# Fitting a helical minibinder to a Streptomyces DUF1857 protein

The surface covered by this binder is a largely helical patch of a DUF1857 domain-containing protein from Streptomyces, bordered by loops and strands. It mixes nonpolar side chains with arginines and glutamates. The binder has 92 residues and presents three helices to it.

Target sequence: MAIIISHSALINDSTTDDQDGISYDALWETLIRKAEYPVDYVAQISECRIVERYPDGFLREAVFFGKDIVRERVTPRRDQWRIDFEVMDDPRFTAVINELDQDPEGRFRYTVSVVLSERSAKRITEVEGLLAETDAGVLETARQTAETLRKVTLDTAAA

Starting binder: DERRRSIERLLDEMERELRRIEREFDEGEEGISIEELEDMLYDIGVELLLLFFAFIRVQQSGDEELIELVERIRRQAARLVRRIRRRIRRER

The predicted pose of the binder on its target:
């Protein structure tokens, strides 16, 4: 059984005047930096190194929770404003997808999608309330990331 | 409140799962295959993922008691992972 948990969060609250530093290109730059140097953006990642670079992306090793090494093949797709993280030989999830788009009012939106492994999907359905808490956690991750994208992108533009 | 009690029950369940894995590891001694040891590492990894996503809001809340409980479970998992990895190295 496959479970995908996906949540979106607005990066800005308006398409107007106070958003001069917010554009697809600027947000993309920030999202790419986050993918390459996640320690500066994600509190749960304590170390990260790029193991190998390819023409279309790179392989990274990130340390979660101080002890847990996660290897990810990262493939940025600028023509789709999307970054695919293929998680290598990991019991928790098989993929993470980061996306940028706009809502009908033109506000920028960040979406994270987490593709759970079969083992995680089985475990999450066995314990009452665990799916709901996990879903809420992914939503909060989307909100935190959207806020970070906004702040860092605006700070970079002001520099 | 009801949310806090629910979170505590989930953390207890996760801790019980880690203890179950630890007992299986300890009781198996020399009879555990490398494949079985790697399966244990995968199961621990699933608990750590669920711990991360399910309780990210606890970390944000400033509820120091729940934060410490999460950290204790994470430390327990980390110690067990190290023990299992040492055993895998010895079996090679």
């Amino acid at each position: 059984m496959a479970i995908i948990i996906s949540h979106s969060a607005l990066i800005n609250d308006s398409t107007t005047d106070d958003q001069d530093g917010i554009s697809y290109d600027a947000l993309w730059e920030t999202l790419i930096r986050k993918a390459e140097y996640p320690v500066d953006y994600v509190a749960q990642i304590s170390e990260c190194r790029i193991v190998e670079r390819y023409p279309d992306g790179f392989l990274r090793e990130a340390v979660f929770f101080g002890k847990d090494i996660v290897r990810e093949r990262v493939t940025p797709r600028r023509d789709q404003w999307r970054i695919d993280f293929e998680v290598m030989d990991d019991p928790r999830f098989t993929a993470v997808i980061n996306e940028l788009d706009q809502d009908p009012e033109g506000r920028f939106r960040y979406t994270v999608s987490v593709v759970l492994s079969e083992r995680s999907a089985k475990r999450i359905t066995e314990v009452e309330g665990l799916l709901a808490e996990t879903d809420a956690g992914v939503l909060e991750t989307a909100r935190q990331t959207a806020e970070t994208l906004r702040k860092v992108t605006l700070d970079t533009a002001a520099a | 409140d009801e949310r806090r009690r629910s979170i505590e029950r989930l953390l207890d369940e996760m801790e019980r799962e880690l203890r179950r894995i630890e007992r299986e590891f300890d009781e198996g001694e020399e009879g555990i295959s490398i494949e079985e040891l790697e399966d244990m590492l995968y199961d621990i990894g699933v608990e750590l993922l669920l711990l991360f996503f399910a309780f990210i809001r606890v970390q944000q809340s400033g509820d120091e008691e729940l934060i410490e409980l999460v950290e204790r479970i994470r430390r327990q998992a980390a110690r067990l992972v190290r023990r299992i990895r040492r055993r895998i190295r010895r079996e090679r």

All structures and binding effects described here come from computation; none has been measured in a laboratory. Each candidate carries mutations in the binder and is compared with the current lead, initially the starting design.

## 1. Candidate E17Q

E17, in binder helix 1, rests against the target's R123. Replacing it with glutamine leaves predicted affinity about the same. Q17 keeps the contact, so a negative charge appears unnecessary here. The lead is unchanged.

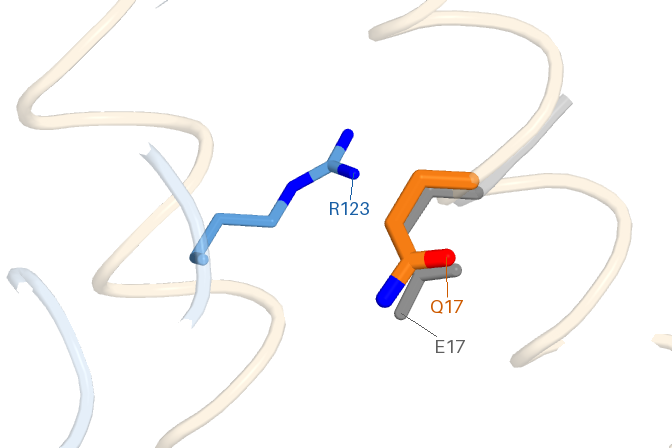
E17Q beside target R123, with the old side chain in gray, the new one in orange and target residues in blue. The close-ups each come from a single predicted structure, whose polar contacts are dashed; the description keeps to bonds found in a majority of the models.

## 2. Candidate A54K and I56L

In binder helix 2, A54 touches target E133, and I56 touches target G137 and E140. The pair is expected to make little difference and is set aside. K54 only grazes the target, forming no salt bridge with E133, while L56 lies against target E140, T141 and Q144.

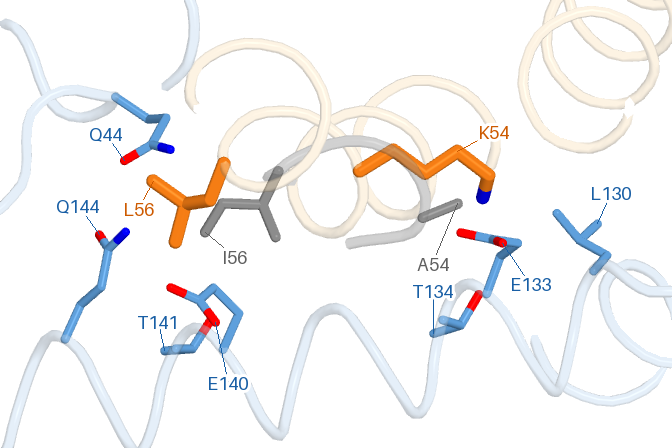
I56L and A54K near target L130, E133, T134, E140, T141 and Q144.

## 3. Candidate R82H

R82, in binder helix 3, sits close to another positive charge, the target's K67. With histidine, predicted affinity holds level, and the lead stays. H82 has no steady target contact, which suggests that simply removing the repulsion is worth little.

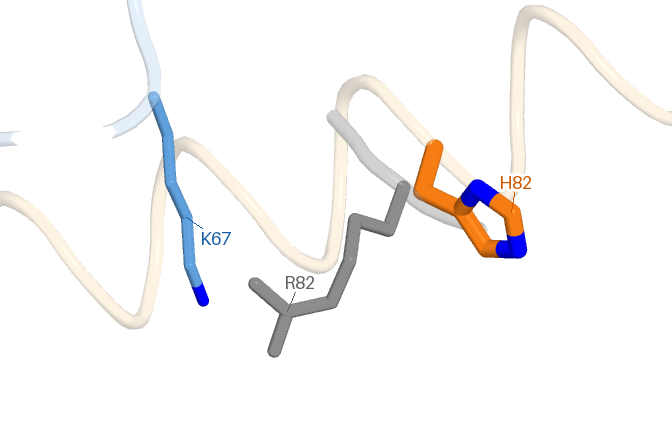
R82H and target K67.

## 4. Candidate L50F and R82D

L50, in binder helix 2, nestles against target R123, I124 and L130, while R82 faces target K67. Predicted affinity increases greatly, and this candidate becomes the current lead.

F50 keeps the leucine's partners and also reaches target S120 and T134, and D82 forms a salt bridge with K67. The larger ring probably fills this partly nonpolar pocket better, and the acid turns repulsion into attraction. This candidate cannot separate the two effects.

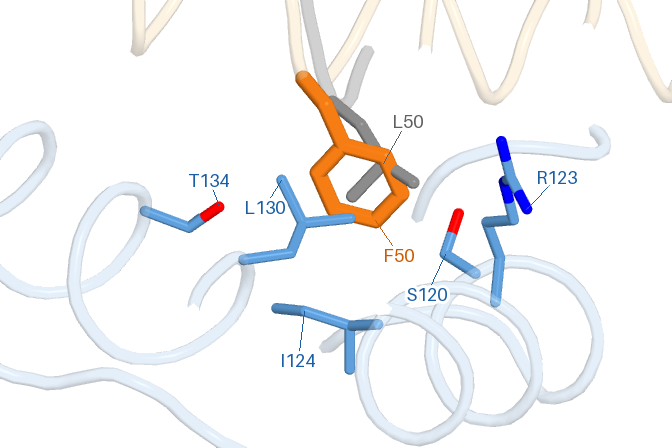
L50F among target S120, R123, I124, L130 and T134.

## 5. Candidate R74F and R85H

In binder helix 3, R74 lies on target F65, and R85 brushes target K67 and D68. These mutations are expected neither to help nor to hurt, and are not kept. F74 still meets F65, and H85 makes no lasting contact. The binder's D82 loses its salt bridge without evident cost, hinting that this bridge is dispensable.

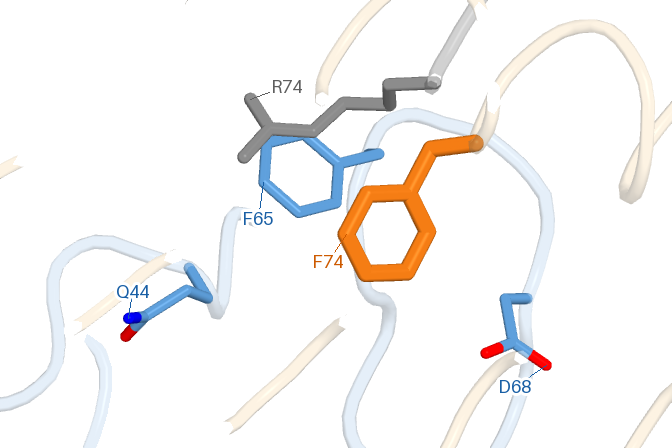
R74F with target Q44, F65 and D68.

## 6. Candidate D43K and V46A

In binder helix 2, D43 forms a salt bridge with target R119, and V46 fits against target R119, S120 and R123. Together the mutations are expected to hurt badly, so the lead stands.

K43 finds no steady partner, A46 reaches only R123, and binder helix 1 loses its contacts with R123. The lost charge pair and the reduced packing could each contribute.

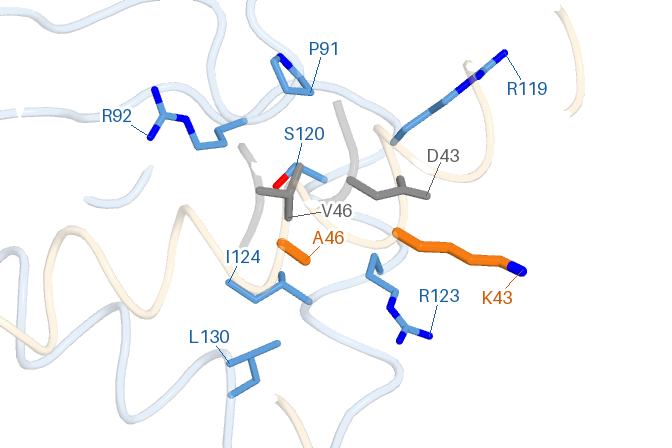
V46A and D43K near target R92, R119, S120 and R123.

## 7. Candidate Y42N

Y42, in binder helix 2, leans on target P91 and R119. With asparagine in its place, predicted affinity increases, and the mutation joins the lead. N42 touches the same residues, so the contacts do not explain the gain. A compact polar side chain may sit more comfortably here than a bulky ring.

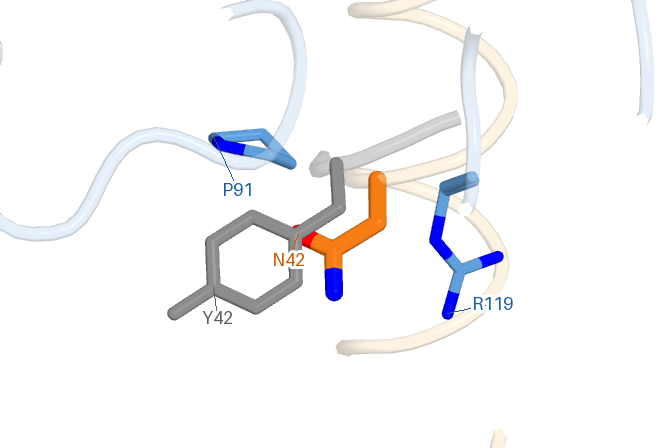
Y42N beside target P91 and R119.

## 8. Candidate I56V

In the current lead, the binder's I56 touches target E140. Shortening it to valine has no clear effect on predicted affinity, and isoleucine stays. V56 retains the contact, so the extra carbon seems to add little.

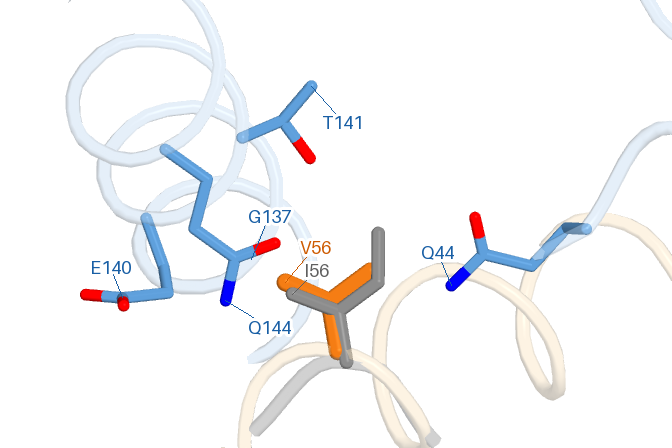
I56V near target G137, E140, T141 and Q144.

## 9. Candidate I7F and F55Y

I7, in binder helix 1, contacts target E133, and F55, in helix 2, skims target Q44. Predicted affinity is essentially unchanged, and neither mutation is adopted. F7 remains on E133 and Y55 settles against target F65, a new contact that brings no evident benefit.

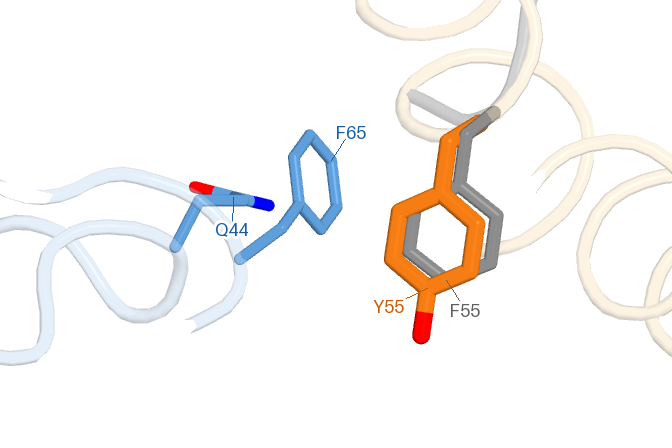
F55Y with target Q44 and F65.

## 10. Candidate N42D

The binder's N42 lies against target P91 and R119. Aspartate is expected to perform about equally, so the lead keeps asparagine. D42 preserves both contacts and adds a salt bridge to R119. That arginine already pairs with the binder's D39 and D43, which may leave little for another acid to gain.

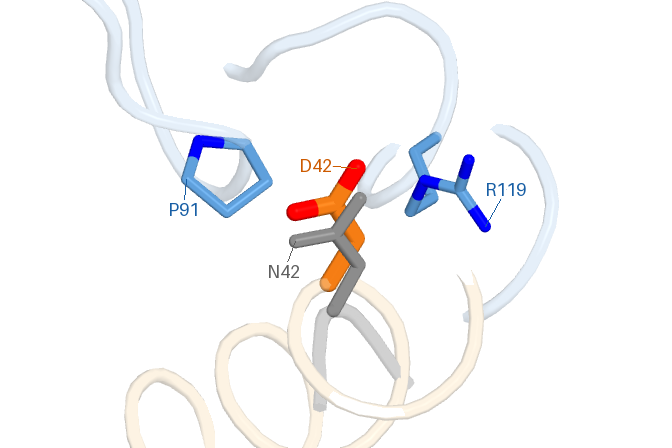
N42D beside target P91 and R119.

## 11. Candidate L10V and Q60A

L10, in binder helix 1, covers target G129, L130 and E133, while Q60, in helix 2, hydrogen-bonds to target E140. The combination is expected to help and becomes the current lead.

V10 keeps the leucine's partners, and A60 still touches E140 without the hydrogen bond. Elsewhere, the binder's E13 regains contact with target V127 but loses its salt bridge to R123. Smaller side chains may let the helices seat better, though the contacts offer no clear explanation and neither mutation can be credited alone.

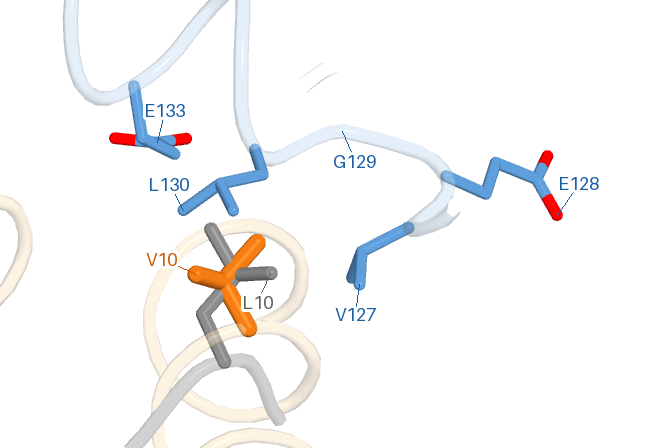
L10V near target V127, E128, G129, L130 and E133.

## 12. Candidate I56V

The binder's I56, still against target E140, is changed to valine in the new background. Predicted affinity stays about where it was, as does the lead. V56 again holds the contact, supporting the view that this position tolerates modest changes in shape.

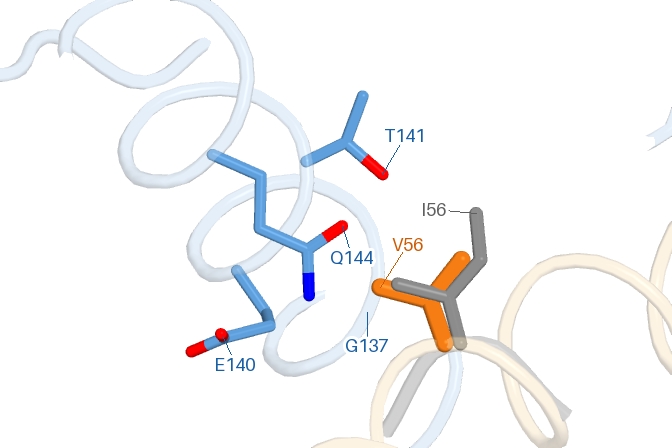
I56V with target G137, E140, T141 and Q144.

## 13. Candidate G45S and E47R

In binder helix 2, G45 is just within reach of target R92, and E47 forms a salt bridge with target R123. Predicted affinity decreases, and the candidate is dropped.

S45 now rests on R92, but R47 places a positive charge beside R123. Losing the original charge pair is a plausible cause, even though the binder's D43 picks up a bridge to R123. The serine's share is unknown.

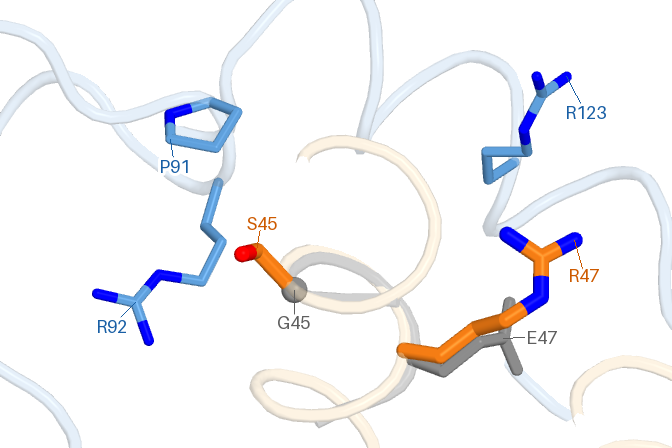
G45S and E47R near target P91, R92 and R123.

## 14. Candidate I7K and N42Y

The binder's I7 touches target E133, and its N42 touches target P91 and R119. This pair is expected to hurt and is not carried forward. K7 makes only glancing contact with E133, while Y42 keeps the asparagine's partners. The result fits the earlier preference for a smaller residue at 42, although weaker packing at 7 may also matter.

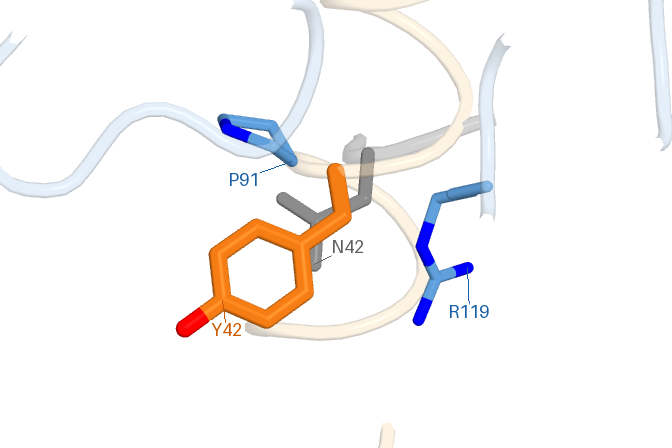
N42Y beside target P91 and R119.

## 15. Candidate E47R and F50M

The binder's E47 pairs with target R123, and F50 fills the adjacent pocket. Predicted affinity decreases sharply, leaving the lead in place.

The binder shifts on the target. R47 hardly reaches the surface, M50 touches only target L130 and E133, and the binder's V10 slips off target G129 and L130. Giving up both the ring and the salt bridge probably removes an anchor for the whole arrangement.

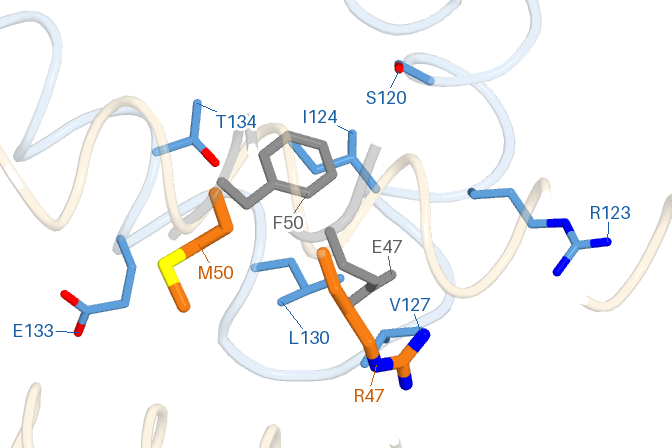
F50M and E47R near target S120, R123, I124, L130, E133 and T134.

## 16. Candidate V46E and D82Y

The binder's V46 sits against target R119, S120 and R123, and D82 pairs with target K67. A large decrease in predicted affinity follows, and both mutations are discarded.

E46 gains a salt bridge to R119 but leaves R123, and the nearby binder residue L49 loses target R92 and F93. Y82 has no stable contact. Since the K67 bridge seemed dispensable earlier, disturbed packing around 46 is the likelier cause.

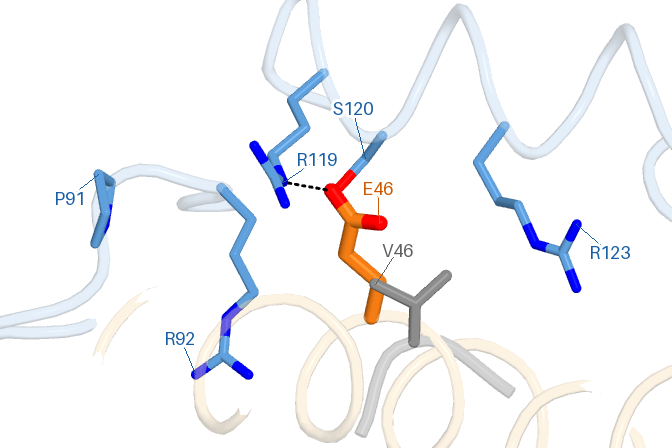
V46E among target P91, R92, R119, S120 and R123.

## 17. Candidate F50L and R74F

The binder's F50 spans target S120, R123, I124, L130 and T134, while R74 rests on target F65. The mutations are expected to hurt severely, and the lead is retained.

L50 reaches only I124 and L130, whereas F74 stays on F65. R74F was tolerated alongside R85H, so the loss probably stems from the less completely filled pocket.

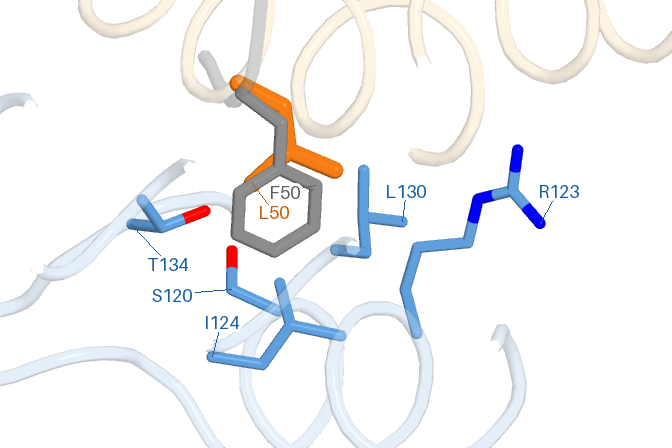
F50L among target S120, R123, I124, L130 and T134.

## The resulting design

The best design overall is candidate 11, carrying L10V, Y42N, L50F, Q60A and R82D. Its predicted affinity is far higher than that of the start, and its interface is modelled with confidence.

Final binder: DERRRSIERVLDEMERELRRIEREFDEGEEGISIEELEDMLNDIGVELLFLFFAFIRVQASGDEELIELVERIRRQAARLVDRIRRRIRRER

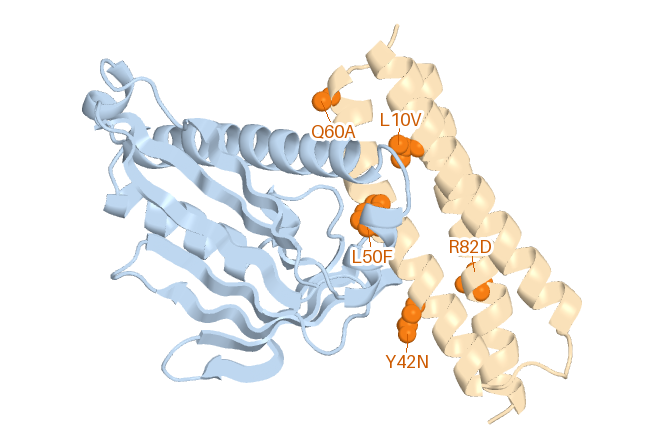
The final complex, with the target in pale blue, the binder in pale orange and side chains that differ from the start as orange spheres.

## What this target wants

The predictions favor a binder anchored by helix 2, with phenylalanine at 50 in the pocket beside target I124 and L130, and valine at 46 against target R119, S120 and R123. The binder's L49, F52 and F53 extend this nonpolar face, though they were never varied. Acids at binder positions 39, 43 and 47 complement target R119 and R123.

Binder position 42 does better with asparagine or aspartate than with tyrosine, and valine at 10 with alanine at 60 is favored as a pair. Aspartate at 82 complements target K67 but seems secondary, while 17, 56 and 74 appear tolerant.

The predictions argue against leucine or methionine at 50, alanine or glutamate at 46, and positive charges at 43 or 47, although each of these mutations was tested alongside another. An added salt bridge alone is no assurance of higher predicted affinity, particularly if it disturbs the central packing.